Biochemist: The target is a Streptomyces killer toxin-like beta/gamma crystallin domain-containing protein from Catellatospora coxensis, possibly just one domain of it.

Its sequence is: MGRRTSWYRSLRMTGVALAAAAVAATVVPAPAHATYVVHCETKASQIHATAGSWCFAGTGSIPVNIPQTSLVLAGDRNLLVEFSDGSSVKVNAWAIRSVCVQIFNSCVPRNTVRITRS

The starting 77-residue minibinder is: VSEAEKYLESLKDELSPTELEILKFIVLAAKMGYTAKELRKSFEALLEQNRISRRRRRKMRRKFRKLMRIMRRYGMI

Predicted structure:
């Protein structure tokens, strides 16, 4: 009667499955290959906005919140830049891209919400 | 203030705000380690992206060439 529920507790007590589910005993987690914020220096990607510039190194994707982005500098990696309006631009390594939306001959900056260095 | 930035300041009355910003972006890219070839390619791309008229592109290219000479002379590129 209660012994079947006891087996479920045995299963719970052998929660080694959670430890075994950590199959990637990785010494170098994804952050070692992730994109991260750095000082604005040579080779870095740069998101240039009204409030200032944000610079990035590493590889991978990072969510950001950079309002009023007007210019993207890819630096040493290819860069994918995604905006809050659902649009994106690809910028090849060592290229730059003006990323304003042209409305009535005005450059309207866009909000950057994700960048991906590759 | 670098010599390149002094030159850009002297252009305030000759260029539109957009045209001046294009040259400011070139100085920024030079500081980020872009080569002369990459800067020239980027400059032409910025002219296209900002829909600079054909006549204004000629003037902009003259200013860009002088900016490049200044940056080479003072070791920025």
């Amino acid at each position: 009667m209660g012994r079947r529920t006891s087996w479920y507790r045995s299963l719970r007590m052998t929660g080694v499955a959670l430890a075994a589910a950590a199959v990637a005993a990785t010494v170098v987690p994804a952050p070692a290959h992730a994109t991260y914020v750095v000082h604005c220096e040579t080779k870095a990607s740069q998101i240039h906005a009204t409030a200032g510039s944000w610079c990035f190194a590493g590889t991978g994707s990072i969510p950001v919140n950079i309002p009023q982005t007007s210019l993207v500098l890819a630096g040493d990696r290819n860069l994918l830049v995604e905006f809050s309006d659902g649009s994106s631009v690809k910028v090849n390594a060592w290229a730059i891209r003006s990323v304003c939306v042209q409305i009535f001959n005005s450059c309207v900056p866009r909000n950057t919400v994700r960048i991906t260095r590759s | 203030v670098s010599e390149a930035e002094k030159y850009l300041e002297s252009l305030k009355d000759e260029l539109s705000p957009t045209e001046l910003e294009i040259l400011k972006f070139i100085v920024l890219a030079a500081k980020m380690g872009y080569t002369a070839k990459e800067l020239r390619k980027s400059f032409e791309a910025l002219l296209e992206q900002n829909r600079i008229s054909r006549r204004r592109r000629r003037k902009m290219r003259r200013k860009f060439r002088k900016l490049m000479r200044i940056m080479r002379r003072y070791g920025m590129i």

Where do they meet?

Structural biologist: On target strands carrying His48, Leu71, Leu73, Ile96 and Ser98, and loops carrying Lys43, Trp94 and Ala95. The binder presents helices 2 and 3 and their connecting loop. The structures and binding outcomes are all computed, so treat them as plausible guesses rather than measurements. Each step mutates the best design so far, the parent.

Biochemist: Which direction does predicted binding move with N50Y?

Structural biologist: Upward. Binder Asn50, on helix 3, only grazes target Ser98 and Gln102. Tyrosine hydrogen-bonds to Ser98 and rests against it and Cys107, although binder Leu46 loses Ser98. The longer side chain probably bridges a gap. This becomes the parent.

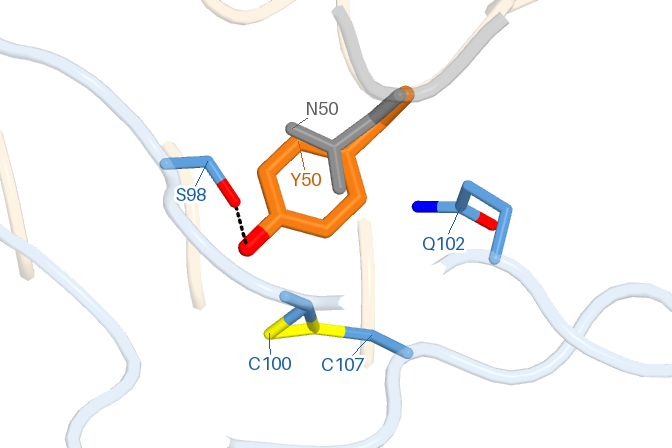
N50Y, with the old side chain gray, the new one orange, and target Ser98, Cys100, Gln102 and Cys107 blue. These views use one predicted model apiece and draw its polar contacts as dashes; the text goes by what most predictions agree on, which may be fewer bonds.

Biochemist: Tell me whether S42T leaves binding better or worse than the parent's.

Structural biologist: Far worse, by prediction. Binder Ser42, on helix 3, lies against target Ile96, and the variant has no reliable placement. Threonine's extra methyl may crowd a close approach. The parent stays.

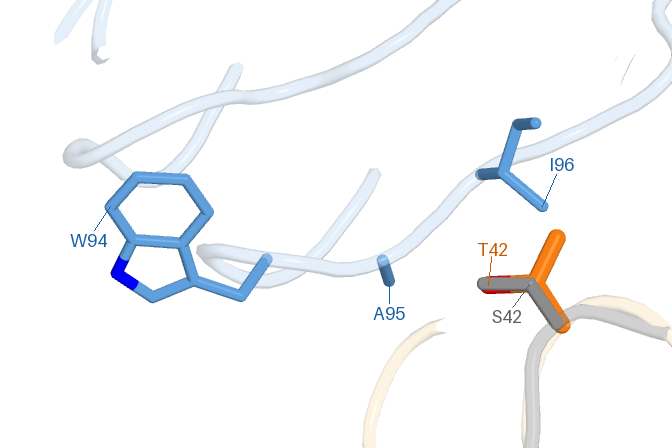
S42T overlaid on the parent's pose, with target Trp94, Ala95 and Ile96.

Biochemist: Would L28H+Y34I be a stronger or weaker candidate?

Structural biologist: Much weaker, the prediction suggests, with no convincing complex. In the parent, Leu28 on helix 2 contacts target Gln46, His48 and Leu73. The binder's loop residue Tyr34 sits against target Leu73, Trp94 and Ala95 and hydrogen-bonds to the backbone of Ala74, Gly75 and Ala95. Either adding polarity or removing the ring could be responsible, and neither mutation is kept.

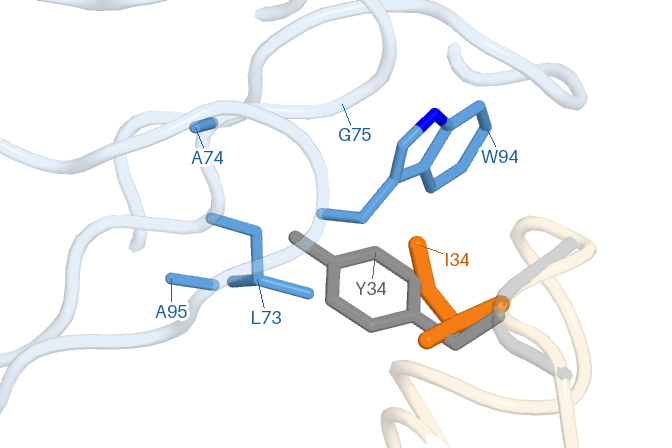
Y34I overlaid on the parent's pose, with target Leu73, Trp94 and Ala95.

Biochemist: How does R73K look for binding?

Structural biologist: Unremarkable, with modelled binding about unchanged. Neither side chain at this helix 4 position keeps contact with the target, so the parent stands.

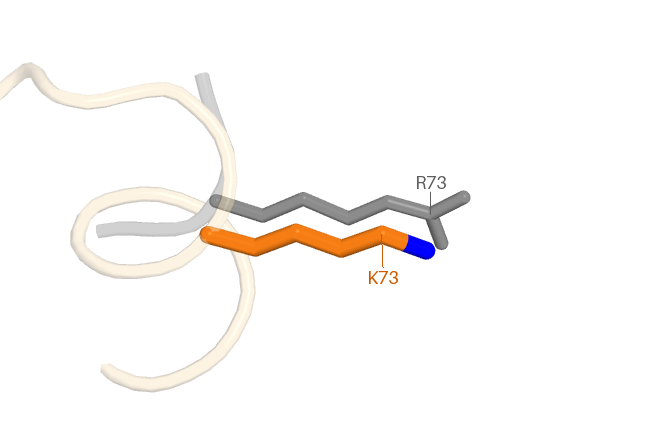
R73K, with no target residue near enough to draw.

Biochemist: Claim: Y34S and the parent bind about equally. True or false?

Structural biologist: False; the variant is predicted to bind far worse and cannot be placed with confidence. Serine presumably cannot cover target Leu73, Trp94 and Ala95 or reach tyrosine's backbone partners. The binder keeps Tyr34.

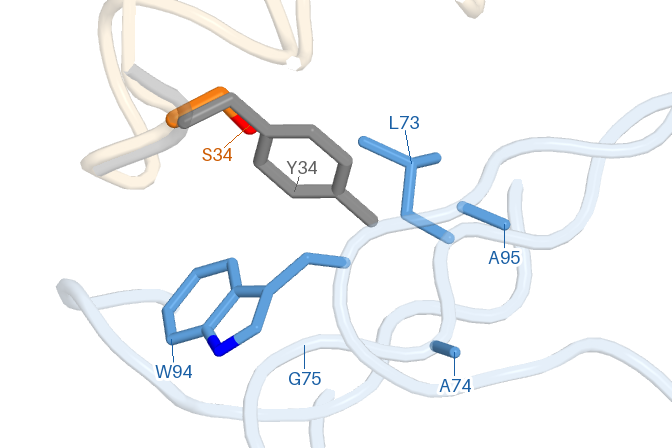
Y34S overlaid on the parent's pose, with target Leu73, Ala74, Gly75, Trp94 and Ala95.

Biochemist: Which way does binding move with F25H?

Structural biologist: Downward, as computed. Binder Phe25, on helix 2, touches target Leu71, and so does histidine. Meanwhile binder Met32 trades target Glu41 and Ala44 for Gln46. A polar ring probably suits leucine less well, and Phe25 stays.

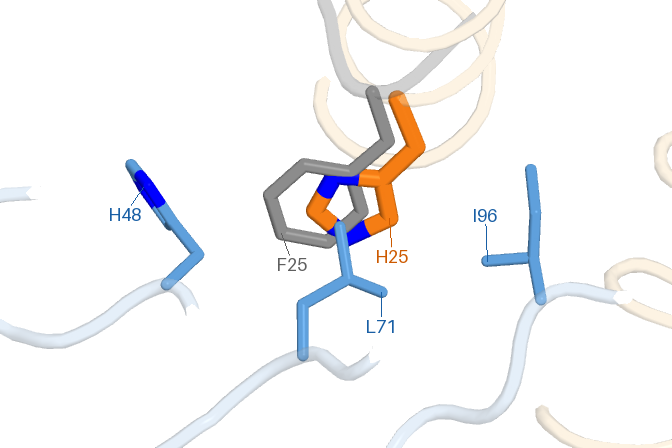
F25H, with target His48, Leu71 and Ile96.

Biochemist: Does L46F leave binding better or worse?

Structural biologist: Far worse, in the prediction. Binder Leu46, on helix 3, contacts target Ile96; phenylalanine keeps that and adds Leu71. The contacts don't explain the drop, though the ring may be too bulky. The parent is unchanged.

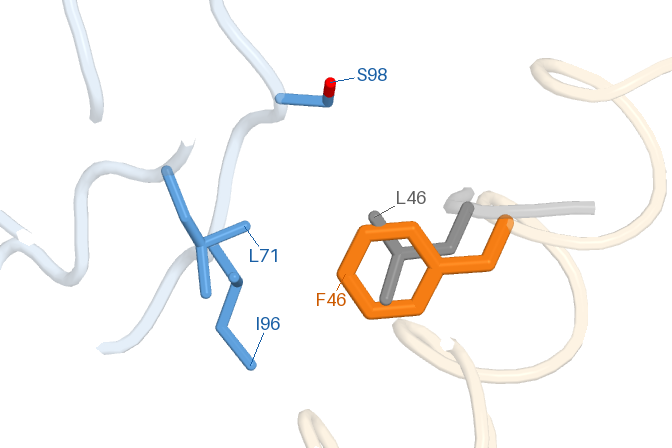
L46F, with target Leu71, Ile96 and Ser98.

Biochemist: Would M32L+Y34F make a stronger or weaker candidate?

Structural biologist: Much stronger, it seems from the prediction. Binder Met32, on helix 2, contacts target Cys40, Glu41 and Ala44 and shares a backbone hydrogen bond with Lys43; leucine meets His48 instead. Binder Phe34 gives up tyrosine's hydrogen bonds and target Ala95, keeps Leu73 and Trp94, and adds Thr42.

The binder also shifts. Its Phe25 reaches target Ile96, its Glu38 hydrogen-bonds to target Thr42, and its Lys41 meets target Trp94. Its Leu28 leaves target Gln46 and Leu73, and its Ser42 leaves target Ile96. Shedding the old hydrogen bonds may permit a better fit, but neither mutation can be credited alone. Both enter the new parent.

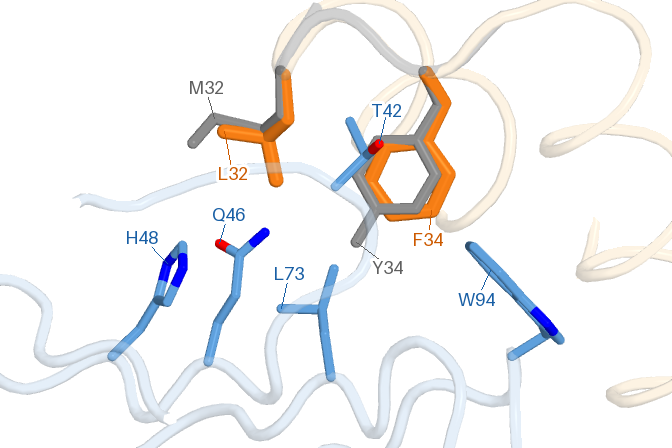
M32L+Y34F, with the old binder overlaid on the new pose beside target Thr42, His48, Leu73 and Trp94.

Biochemist: How does S42T look on this parent?

Structural biologist: Poor; predicted binding deteriorates sharply, with no dependable pose. Binder Ser42 now hydrogen-bonds to the backbone of target Trp94. Threonine also has a hydroxyl, so its failure in both settings suggests that branching is the trouble. Serine stays.

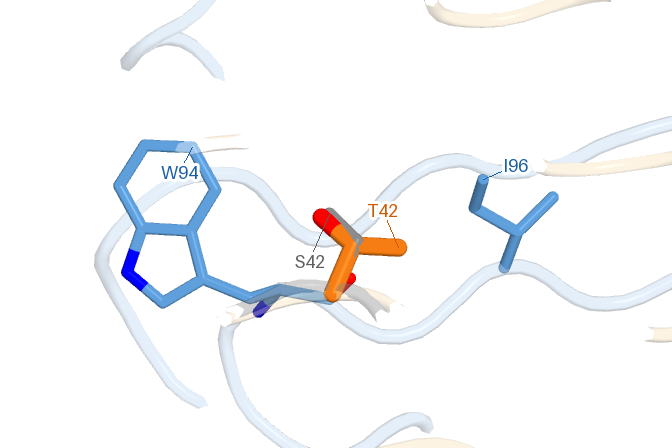
S42T overlaid on the parent's pose, with target Trp94 and Ile96.

Biochemist: Claim: T18E+Q49E binds about as well as the parent. True or false?

Structural biologist: True, as modelled. Binder position 18, on helix 2, has no lasting contact either way. Binder Gln49, on helix 3, touches target Ala95 and hydrogen-bonds to the backbone of Asn92 and Ile96. Glutamate loses the Ile96 bond but forms a salt bridge with target Arg97, perhaps an even trade. Neither mutation is adopted.

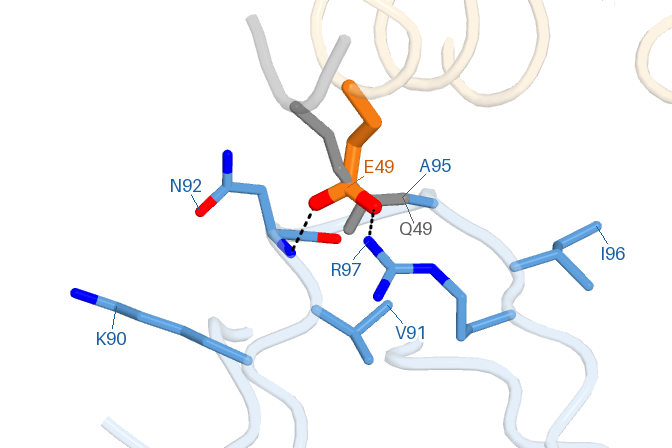
Q49E, with target Asn92, Ala95, Ile96 and Arg97.

Biochemist: Which direction does Q49R take binding?

Structural biologist: Steeply downward, by prediction, leaving no trustworthy pose. Arginine may fit glutamine's backbone partners poorly, and it would bring positive charge near target Arg97. It is dropped.

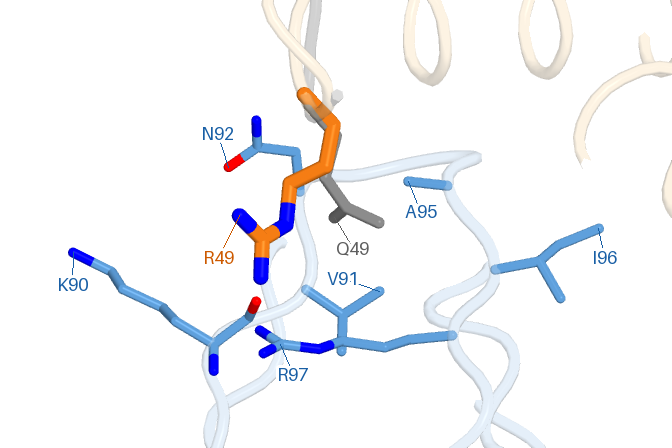
Q49R overlaid on the parent's pose, with target Lys90, Asn92, Ile96 and Arg97.

Biochemist: Tell me whether Q49V binds better or worse than the parent.

Structural biologist: Far worse, as computed, and its placement is uncertain. Valine's short, nonpolar side chain cannot replace the hydrogen bonds to target Asn92 and Ile96, which likely matters. Binder Gln49 remains.

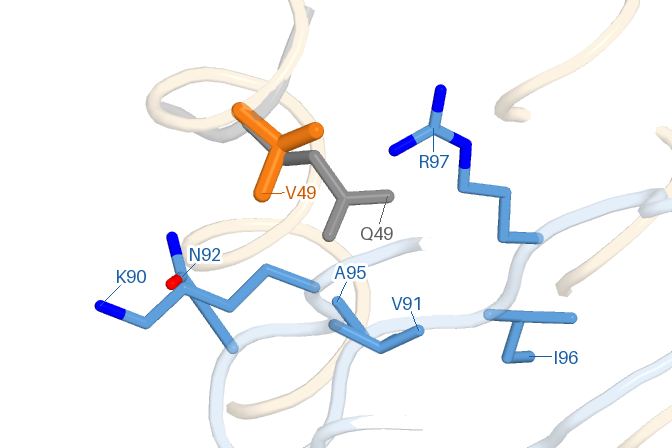
Q49V overlaid on the parent's pose, with target Asn92, Ala95 and Ile96.

Biochemist: Is L46W a stronger or weaker candidate?

Structural biologist: Much weaker in predicted binding, without a credible complex. Binder Leu46 now nestles against target Ala95 and Ile96. Together with the phenylalanine result, this suggests too little room for an aromatic ring. The parent holds.

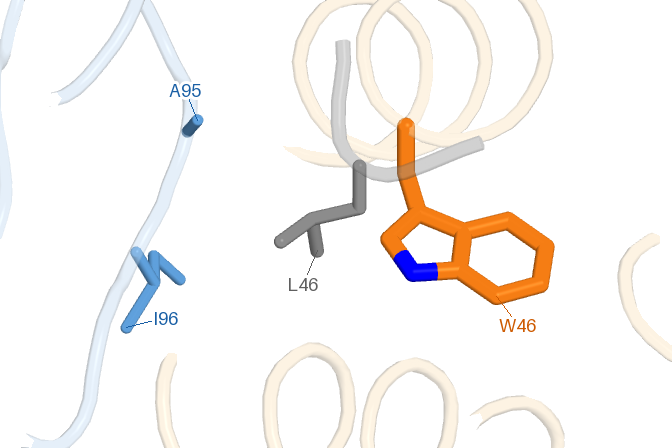
L46W overlaid on the parent's pose, with target Ala95 and Ile96.

Biochemist: How does F34T look?

Structural biologist: Poor; expected binding falls a long way, and no clear pose emerges. Binder Phe34 spans target Thr42, Leu73 and Trp94. Threonine, like serine earlier, is probably too small and polar for that patch, so the ring stays.

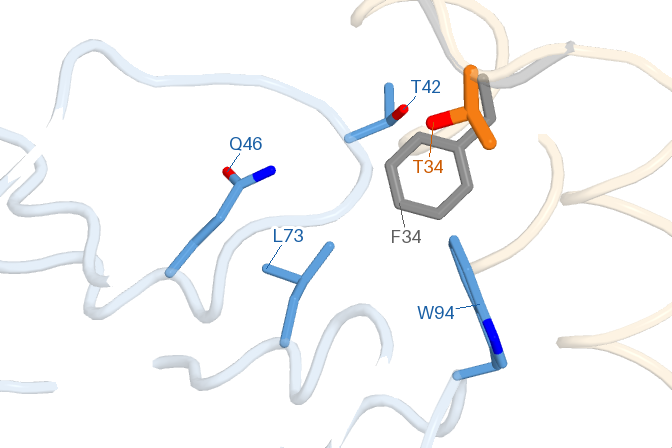
F34T overlaid on the parent's pose, with target Thr42, Leu73 and Trp94.

Biochemist: Claim: E38Q and the parent bind about equally. True or false?

Structural biologist: False; modelled binding is far worse. Glutamine at this helix 3 position still touches target Trp94 but loses glutamate's hydrogen bond to target Thr42. The binder shifts: its Phe25 leaves target Ile96, its Phe34 swaps target Thr42 for Ala95, and its Leu32 swaps target His48 for Leu73 and a backbone hydrogen bond with Lys43. The carboxylate may hold the parent's alignment, and it is retained.

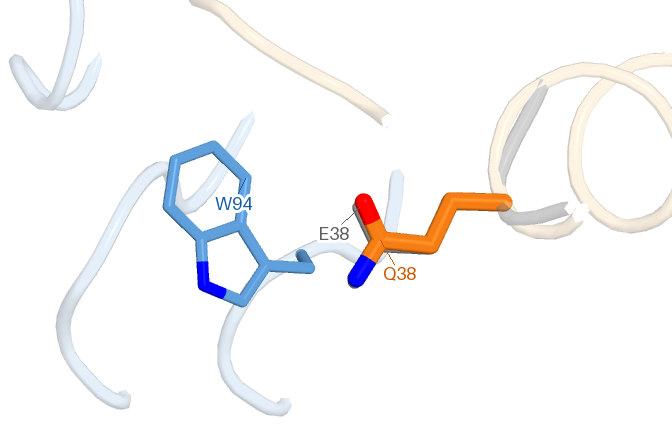
E38Q, with the old binder overlaid on the new pose beside target Trp94.

Biochemist: Where does binding go with A45E?

Structural biologist: Sharply downward, in the prediction, with no settled placement. Binder Ala45, on helix 3, sits against target Trp94 and Ala95, where a larger, charged group probably cannot fit. Alanine stays.

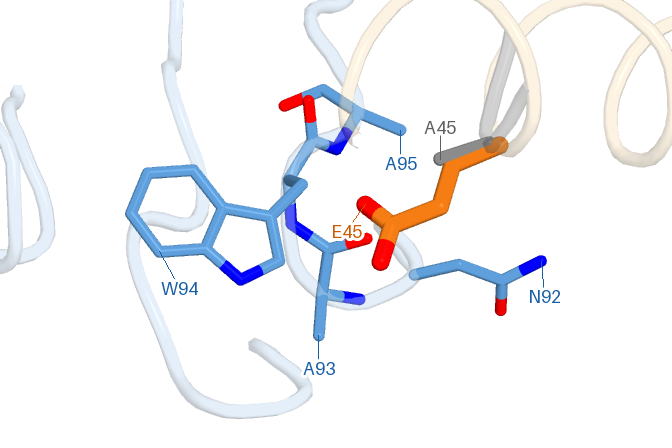
A45E overlaid on the parent's pose, with target Asn92, Ala93, Trp94 and Ala95.

Biochemist: Does G33L leave binding better or worse?

Structural biologist: Neither; predicted binding looks about equal. Glycine and leucine at this binder loop position both merely brush target Thr42, so the added bulk apparently goes unused. The parent stands.

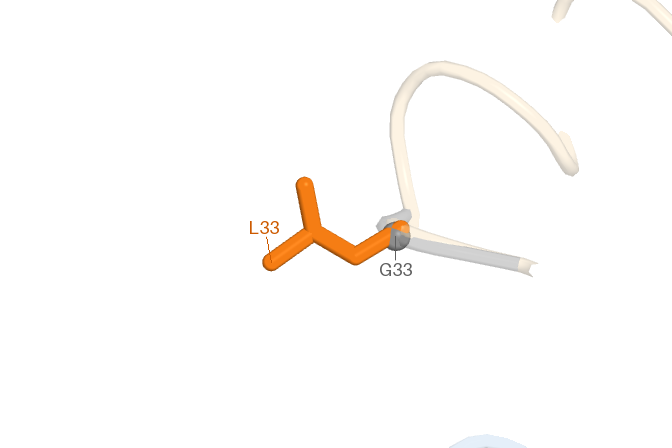
G33L, with no target residue near enough to draw.

Biochemist: Would L46T be a stronger or weaker candidate?

Structural biologist: Stronger, the prediction suggests. Leucine's packing against target Ala95 and Ile96 gives way to a hydrogen bond with the Ile96 backbone. Binder Phe25 also gains target Ser98, while binder Gln49 and Tyr50 gain target Arg97. A small polar side chain may let the helix settle closer. The mutation is kept.

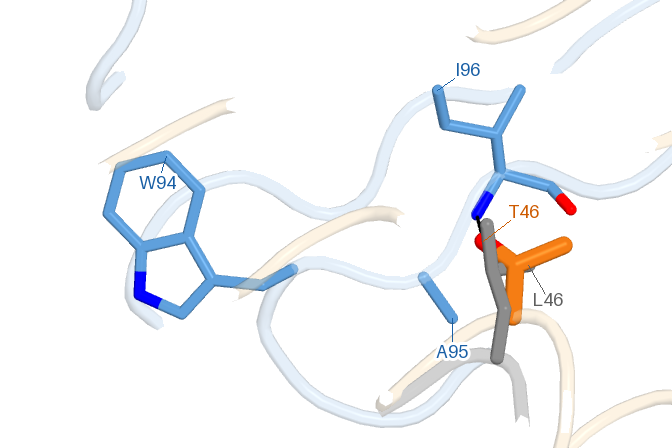
L46T, with target Trp94, Ala95 and Ile96.

Biochemist: Which design is best overall?

Structural biologist: The one carrying M32L+Y34F+L46T+N50Y. It is predicted to bind far better than the start, with a confidently modelled interface.

Its sequence is: VSEAEKYLESLKDELSPTELEILKFIVLAAKLGFTAKELRKSFEATLEQYRISRRRRRKMRRKFRKLMRIMRRYGMI

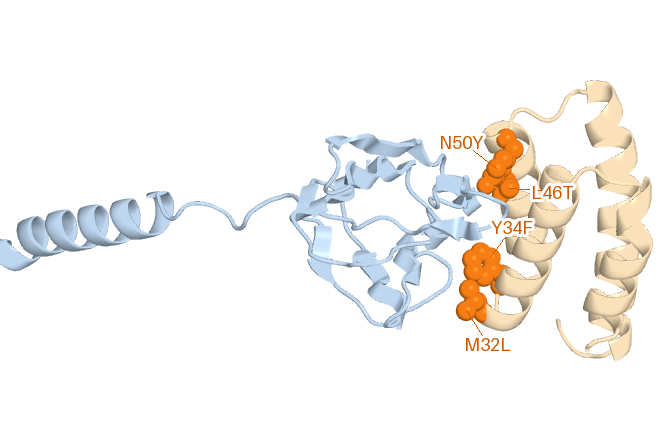
The final complex, with the target pale blue, the binder pale orange and side chains differing from the start as orange spheres.

Biochemist: So what does this target want from a binder?

Structural biologist: The predictions favor hydrophobic cover from helix 2 and the loop: binder Phe25 on target Leu71 and Ile96, and an aromatic ring at 34 on target Leu73 and Trp94, best as Phe34 paired with Leu32.

Along helix 3, they favor a snug fit with hydrogen bonds to the target's backbone. Binder Ser42, Ala45 and Thr46 stay small beside target Trp94 through Ile96, while binder Gln49 and Tyr50 supply longer polar reach around target Arg97. Binder Glu38 engages target Thr42 and Lys43 and, with binder Lys41, rests on Trp94.

They disfavor histidine at binder position 25, losing the ring at 34 or the charge at 38, branching at 42, glutamate at 45, aromatics at 46, and arginine or valine at 49.